The starting design was an antibody Fv directed at a putative pterin-4-alpha-carbinolamine dehydratase, possibly at just one domain of that protein. Every structure and ranking here comes from computation, and no affinity was measured.

Target sequence: MAYMLLDAEAVAREVAKLDGWGLGADGVSISKSFKFASFVEAFGFMAEVALVAEKLDHHPDWSNSYSRVDVTLTTHAKKQLTDRDFRLASAMDEAAARRS

Starting design: VH: QVQLVQSGGEVKKPGASVKVSCKASGYTFTKSVISWVRQAPGQGLEWMGWINPRYDKTNYEQKFQGRVTMTTDTSTGTAYMELRSLTSDDTAVYYCARINMFRVGSGFTTAMDVWGQGTTVTVSS VL: DIQLTQSPDSLAVSLGERATINCKSSQSLSPSNNKNNYLAWYQQKPGQPPKLLIYWISNRASGVPDRFSGSGSGTDFTLTISSLQAEDVAVYYCQQRYLTKFTFGGGTKVDIK

Co-folded model of the target and the binder:
């Protein structure tokens, strides 16, 4: 699967489109913490996102603590952010919005 | 204990180059970014750039682009900053600092939490 | 690029009194759709490297006394020393990160009156 590599300006534009994602100081990762009403909502979010991640062939670095899911996205193979990081971030935001 | 230990002071002539070393210990070297900051006598702090040793990725401040090269040796946990074509305006104390990028909520701490002791570079004719 | 302006350039404060240092950025460090703001404060004593005091506007670094606090939003930020101690005599710098670049303020020298 080919990645679309993003230069610093493209990364800035993509981050500006997202809601609440933080960019790492070295520009290679983005992160967000999601809070849900319950563990079941948090697990359902992760299950939905896992299907998207598998379809994109792009998987998050994440953890779950009860009703909270902490996410970091990067493209390890390219040592930077790529279009897949932002596609997955957008899908995560949509999944979280459905559980509010 | 996290430490950054820098090479000793140097006296250089205009037009020469200087290479300052910064040896890191007490943490996993490839999991943090090293920033270089200088301070001319009686002046404030001036950011020069950073290097991510994991990816050998650099970002230089515009003023130094073309004159500075930042590198690392991951086998020794050492960062280097080379500044070329020196002038008297480059007389300063040069610091390395670890950029702490631990995640906090939906962001990163992004703080220079550990600093080297500084390396004085004097450029005189 | 973002410029940081500190004020005052220097101040003298009696022991035990409040010291207030201001930092103003040329543009907002926190876009409306992003809650992260990477404004930090550093203390530098003579002959020493800088020391991190505050990150993310208001979070104290490990080992920093409670008398140091940070606040602010938008373009205006403040470092407050609630009860100045003798060991607080230093130059204080604000520092911002925007995207992948860093900028320092010009510094504020704090002395005992």

Residues marked HC or LC belong to the binder's heavy or light chain, numbered sequentially along each chain rather than by an antibody scheme. Unmarked residues belong to the target.

The Fv sat over the target loop running from Leu18 to Val28. In CDR-H2, HC Trp50 lay against Asp26, HC Asn52 and HC Lys57 hydrogen-bonded to it, and HC Tyr55 rested on Val28 and Lys79. CDR-H3 reached the adjoining strands, where HC Arg103 formed a salt bridge with Asp70 and HC Phe108 covered Leu23, Gly24 and Ser31. From the light chain, LC Arg97 bonded to the backbone of Leu23 and Gly24, while LC Asn33 and LC Asn34 held that of Gly20 and Trp21.

## Trial 1: HC N52S

HC N52S, in CDR-H2, ranked higher than the starting design. Serine kept the hydrogen bond that asparagine had made to Asp26 and also nestled against that residue. The shorter side chain probably allowed a closer approach while still offering a donor to the acid. The Fv settled differently, bringing HC Trp50 onto Ala25 and HC Arg54 into a hydrogen bond with His76, so the gain may not have been purely local. This variant became the parent sequence.

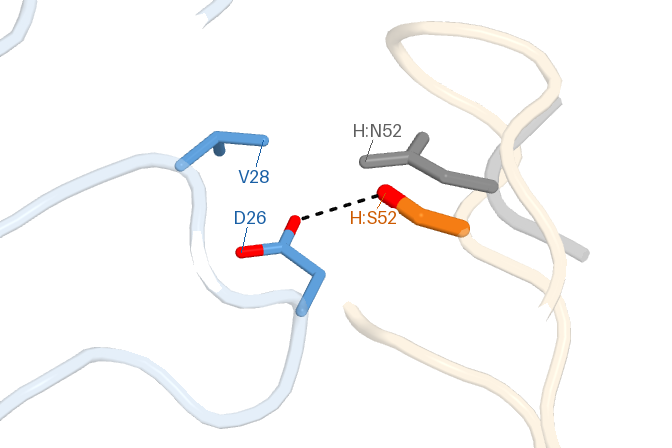
HC N52S is shown near Asp26 and Val28, with the old side chain in gray, the new one in orange and target residues in blue. Only one of the repeated predictions is pictured each time, with dashes for its possible hydrogen bonds; the description keeps to bonds found in a majority of the models.

## Trial 2: LC N36T

With LC N36T in CDR-L1, the design ranked lower than the parent sequence. The asparagine had only grazed Trp21 and Gly22, and threonine made no lasting contact. Farther off, HC Ser52 lost its hold on Asp26 and HC Ser106 lost its backbone bond to Ser33. A branched residue may have altered the CDR-L1 loop and, through it, the seating of the Fv. The change was dropped.

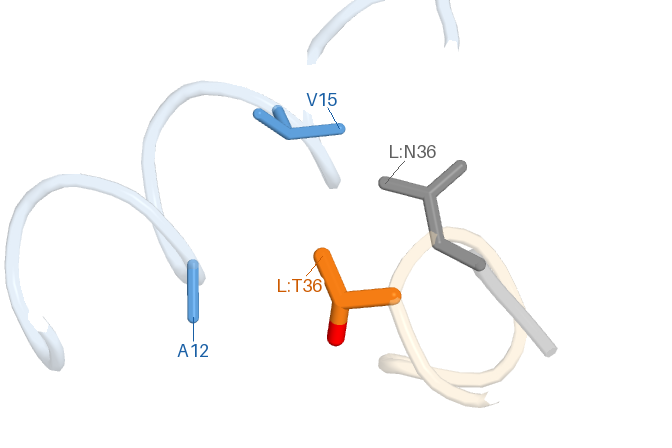
LC N36T is shown near Ala12 and Val15, with the old binder overlaid on the new pose.

## Trial 3: LC S32E

LC S32E, also in CDR-L1, ranked about level with the parent sequence. Neither serine nor glutamate engaged the target consistently, and only a few contacts around Gly24 and Ala25 were exchanged. The added charge presumably stayed in solvent, with no partner to attract or repel. The serine was retained.

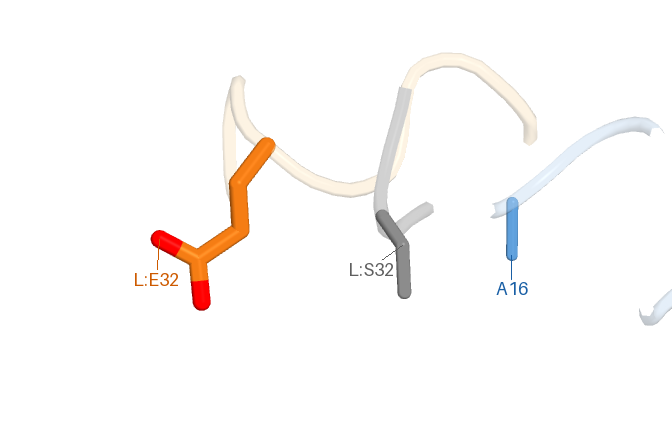
LC S32E is shown with Ala16 of the target.

## Trial 4: HC V33I

The CDR-H1 change HC V33I ranked higher. Valine had touched Asp26, whereas isoleucine reached both Asp26 and Ala25, and LC Phe102 also came into contact with Ala25. Isoleucine keeps valine's branched shape and adds one carbon, which likely filled a small gap beside the alanine's methyl group. The parent sequence now carried HC N52S and HC V33I.

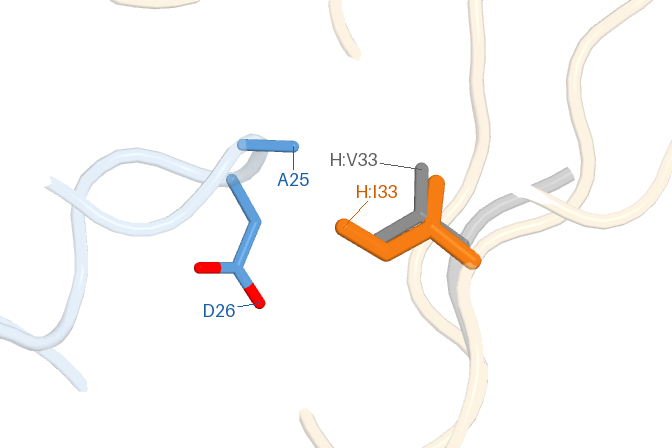
HC V33I is shown beside Ala25 and Asp26.

## Trial 5: HC M101G

HC M101G, in CDR-H3, ranked far lower than the parent sequence. Methionine had been only brushing Ser31, so its direct contact hardly accounts for the size of the drop. With glycine, which made no stable contact, the binder moved: HC Arg103 left Ser33 and Arg68, and HC Ser106 lost its bond to Ser33. A side chain here may help brace CDR-H3, which glycine would leave more flexible. The change was discarded.

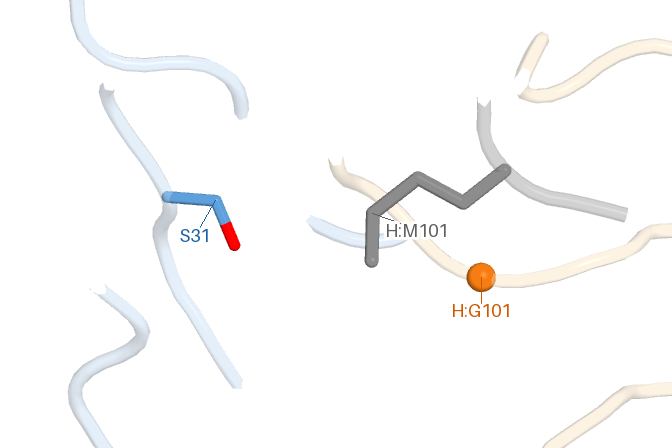
HC M101G is shown next to Ser31.

## Trial 6: HC Y55K and HC F108G

Made together, HC Y55K in CDR-H2 and HC F108G in CDR-H3 ranked far lower. Lysine kept the tyrosine's contact with Val28 but not with Lys79, whose positive charge it may have repelled. The phenylalanine had by now been lying across Ser31, Lys32, Ser33 and Asp70, and glycine replaced none of that. The Fv changed position, and the bond from HC Ser52 to Asp26 disappeared. This trial could not divide the blame between the changes, and neither was kept.

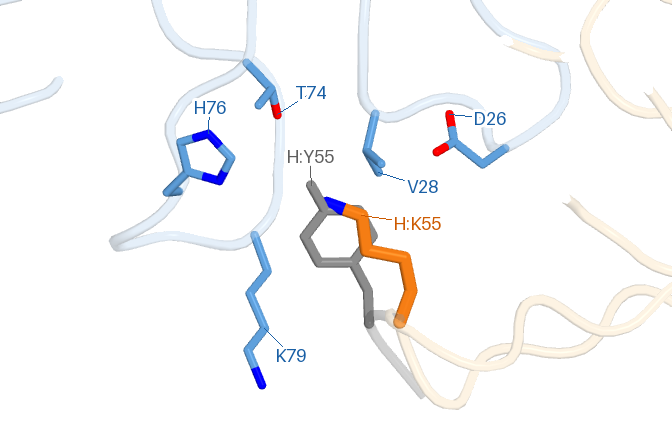
HC Y55K is shown among Asp26, Val28, Thr74, His76 and Lys79.

## Trial 7: HC V104P

After HC V104P in CDR-H3, the design ranked lower. Valine had had no regular partner on the target, while proline touched Ser31 and Asp70. However, HC Trp50 came off Ala25, HC Arg103 came off Ser33, and HC Ser52 stopped bonding to Asp26. Proline restricts the backbone and may have bent the loop into a shape whose new contacts cost more useful ones. The parent sequence stayed as it was.

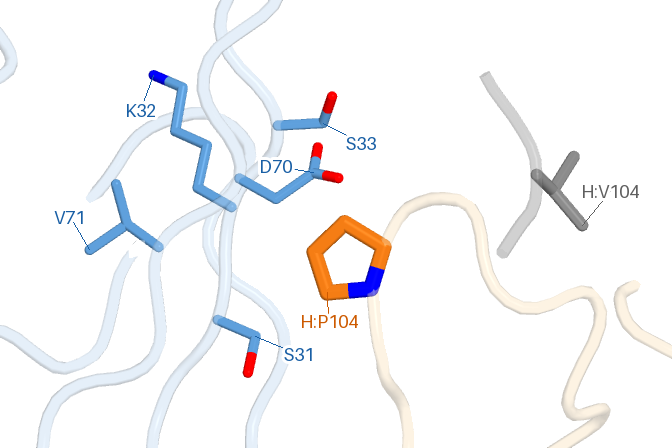
HC V104P is shown near Ser31, Lys32, Ser33 and Asp70, with the old binder superimposed on the new pose.

## Trial 8: HC Y55V and HC M101K

Combining HC Y55V in CDR-H2 with HC M101K in CDR-H3 gave a design that ranked higher. Valine met both Val28 and Lys79, as the much larger tyrosine had. Where methionine had skimmed Ser31, lysine hydrogen-bonded to Ser31 and Thr72. Its long chain could plausibly still brace the loop while delivering an amine to those hydroxyl-bearing strand residues. That is an appealing explanation, but neither change was tried alone, so the gain belongs to the pair. Both entered the parent sequence.

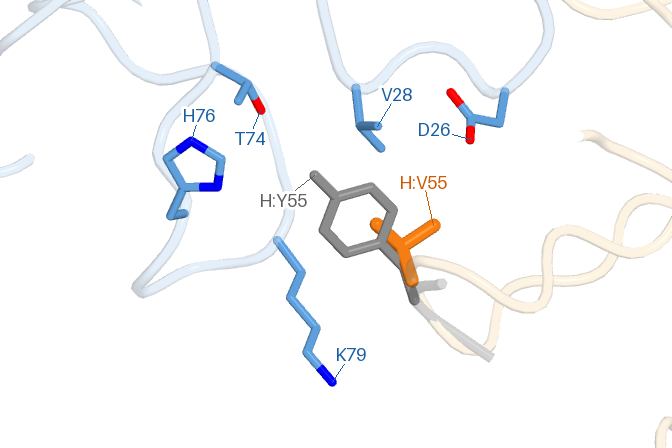
HC Y55V is shown with Asp26, Val28, Thr74, His76 and Lys79.

## Trial 9: HC F108P

HC F108P ranked far lower than the updated parent sequence. Proline touched Gly22 and Ser31 but gave up the phenylalanine's contacts with Lys32, Ser33 and Asp70. The binder was displaced, separating HC Ser52 from Asp26 and HC Val55 from Lys79. A small ring tied to the backbone apparently could not span the strands as the aromatic one did. The phenylalanine stayed.

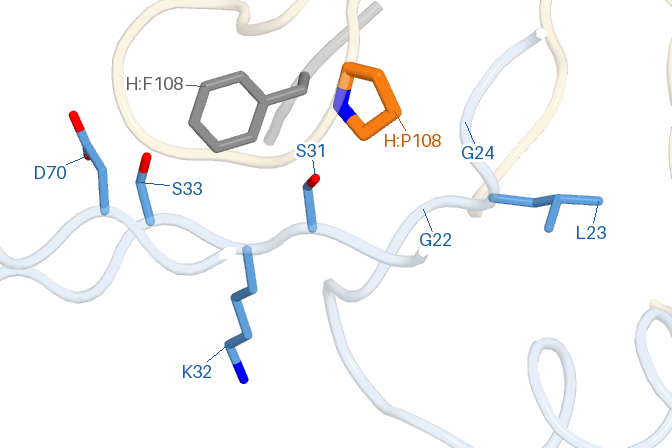
HC F108P is shown between the Gly22 to Gly24 stretch and Ser31, Lys32, Ser33 and Asp70.

## Trial 10: LC R97S

Changing CDR-L3 with LC R97S left the design ranked far lower. Arginine had hydrogen-bonded to the backbone of Leu23 and Gly24 and leaned on Ala25, all of which serine failed to do. A long side chain tipped with several donors suits exposed backbone carbonyls, and serine was probably too short to reach them. The salt bridge from HC Arg103 to Asp70 also vanished, though HC Arg54 formed one with Asp26. The change was not adopted.

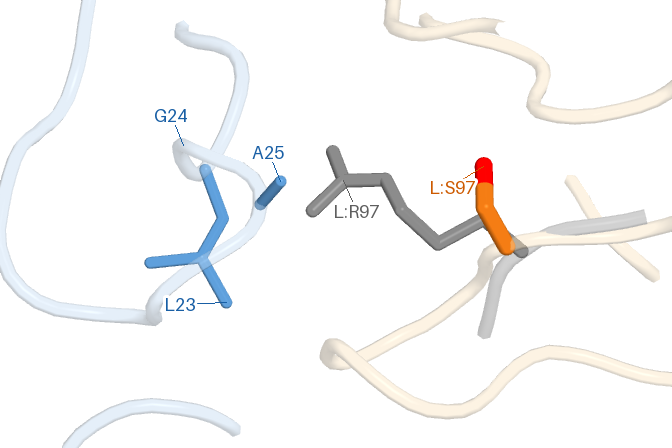
LC R97S is shown facing Leu23, Gly24 and Ala25.

## Trial 11: LC T100F

LC T100F, another CDR-L3 change, ranked far lower. Threonine had sat against Ala25 and Asp26. Phenylalanine kept Asp26, left Ala25 and spread to Ala8, Leu23 and Gly27, with no other contacts gained or lost. These contacts do not explain so large a fall, although the ring may have crowded the target loop. The parent sequence kept threonine.

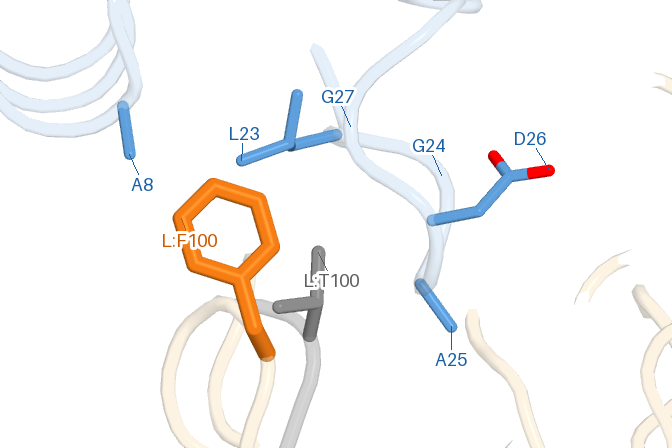
LC T100F is shown with Ala8 and the loop from Leu23 to Gly27.

## Trial 12: HC R54G and HC T110I

The pair HC R54G, in CDR-H2, and HC T110I, in CDR-H3, ranked lower. A glancing contact between arginine and His76 gave way to an equally faint one between glycine and Lys79. Isoleucine touched Ala25 as threonine had, but HC Trp50, LC Arg97 and LC Thr100 all lost contact with that alanine. The bulkier residue may have pushed these neighbors away, though a looser CDR-H2 could also have contributed. Both changes were set aside.

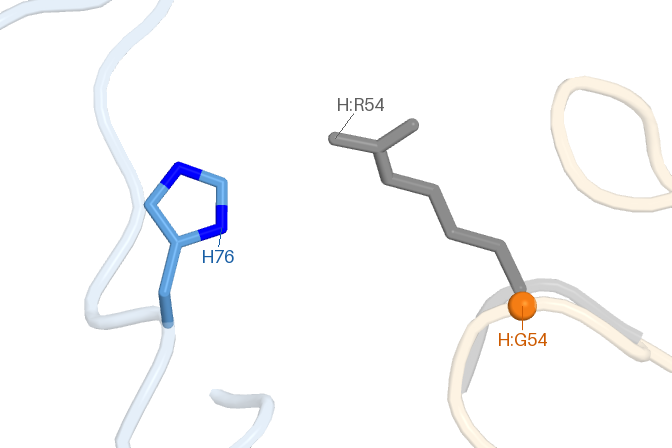
HC R54G is shown near His76.

## Trial 13: HC S106F

With HC S106F in CDR-H3, the variant ranked lower. The hydrogen bond to Ser33 survived, since it joined backbone to backbone, and the new ring reached Lys35. Meanwhile HC Arg103 lost touch with Ser33, and LC Asn34 with Val15. The ring may have unsettled nearby contacts for little return, but the cause is unclear. Serine remained in the parent sequence.

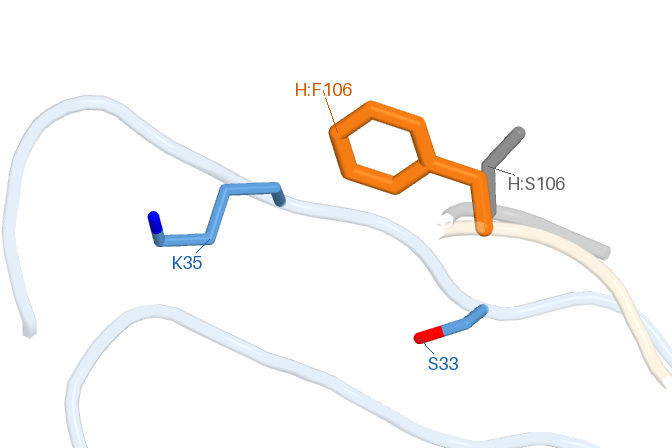
HC S106F is shown alongside Ser33 and Lys35.

## Trial 14: LC K35T and LC R97D

LC K35T in CDR-L1 and LC R97D in CDR-L3 together ranked far lower. No reliable binding arrangement was predicted, so the new contacts could not be read. The lysine had been in marginal contact with Ala12 and Ala16, whereas the arginine had gripped the backbone of Leu23 and Gly24. Aspartate is short and cannot normally donate hydrogen bonds to carbonyls. Given trial 10, it is the likelier culprit, although it was not tested alone. Neither change was carried forward.

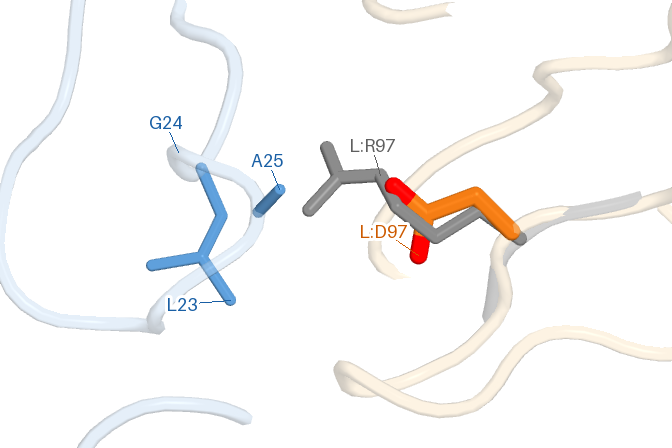
LC R97D is shown by Leu23, Gly24 and Ala25, with the variant overlaid on the earlier design's pose.

## Trial 15: HC S52K

HC S52K ranked far lower than the parent sequence. Serine had been tucked against Asp26 and bonded to it, while the lysine variant could not be placed on the target with confidence. Opposite charges might seem a natural match, but lysine was probably too long for a site where even asparagine had ranked lower than serine. The change was dropped.

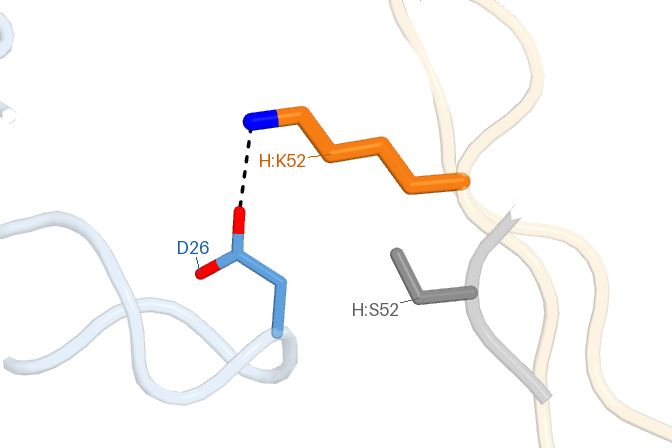
HC S52K is shown with Asp26.

## Trial 16: HC F108L

For HC F108L, the ranking was far lower. Leucine held none of the phenylalanine's contacts with Ser31, Lys32, Ser33 and Asp70. HC Lys101 also lost its bonds to Ser31 and Thr72, and HC Arg103 left Arg68. Taken with the proline and paired glycine variants, this suggests that the site needed the reach and flat face of the ring, with hydrophobicity alone being insufficient. The parent sequence was unchanged.

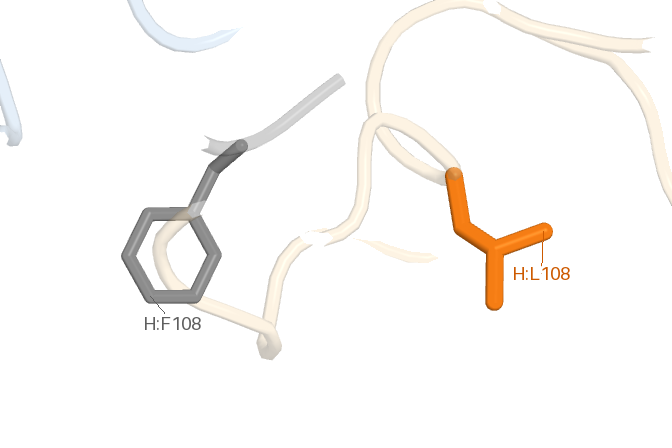
HC F108L is shown with the old binder overlaid on the new pose and no target residue near enough to draw.

## The final design

The best design was the one from trial 8, carrying HC V33I, N52S, Y55V and M101K with the original light chain. It ranked far higher than the starting design, and its interface was predicted with confidence.

Final design: VH: QVQLVQSGGEVKKPGASVKVSCKASGYTFTKSIISWVRQAPGQGLEWMGWISPRVDKTNYEQKFQGRVTMTTDTSTGTAYMELRSLTSDDTAVYYCARINKFRVGSGFTTAMDVWGQGTTVTVSS VL: DIQLTQSPDSLAVSLGERATINCKSSQSLSPSNNKNNYLAWYQQKPGQPPKLLIYWISNRASGVPDRFSGSGSGTDFTLTISSLQAEDVAVYYCQQRYLTKFTFGGGTKVDIK

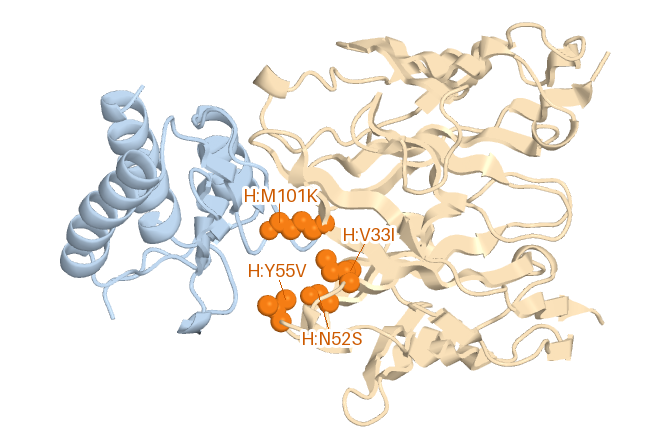
The whole final complex is shown with the target in pale blue, the binder in pale orange and the side chains that differ from the start as orange spheres.

## What the target wants from a binder

The predictions favor a close fit around Ala25 and Asp26, with a small hydrogen-bond donor at HC 52, isoleucine at HC 33 and compact threonine at LC 100, alongside HC Trp50. They also favor a long donor, arginine, at LC 97 to hold the backbone of Leu23 and Gly24.

On the strands, the preference is for the aromatic HC Phe108, flanked by the HC Arg103 salt bridge to Asp70 and the HC Ser106 backbone bond to Ser33. Lysine at HC 101, reaching Ser31 and Thr72, and valine at HC 55, against Val28 and Lys79, are supported as a pair.

The predictions disfavor large side chains at HC 52, HC 106 and LC 100, smaller ones at HC 108 and LC 97, and glycine at HC 101 or proline at HC 104. New contacts at those positions did not make up for disturbing the hold on the target's loop and strands.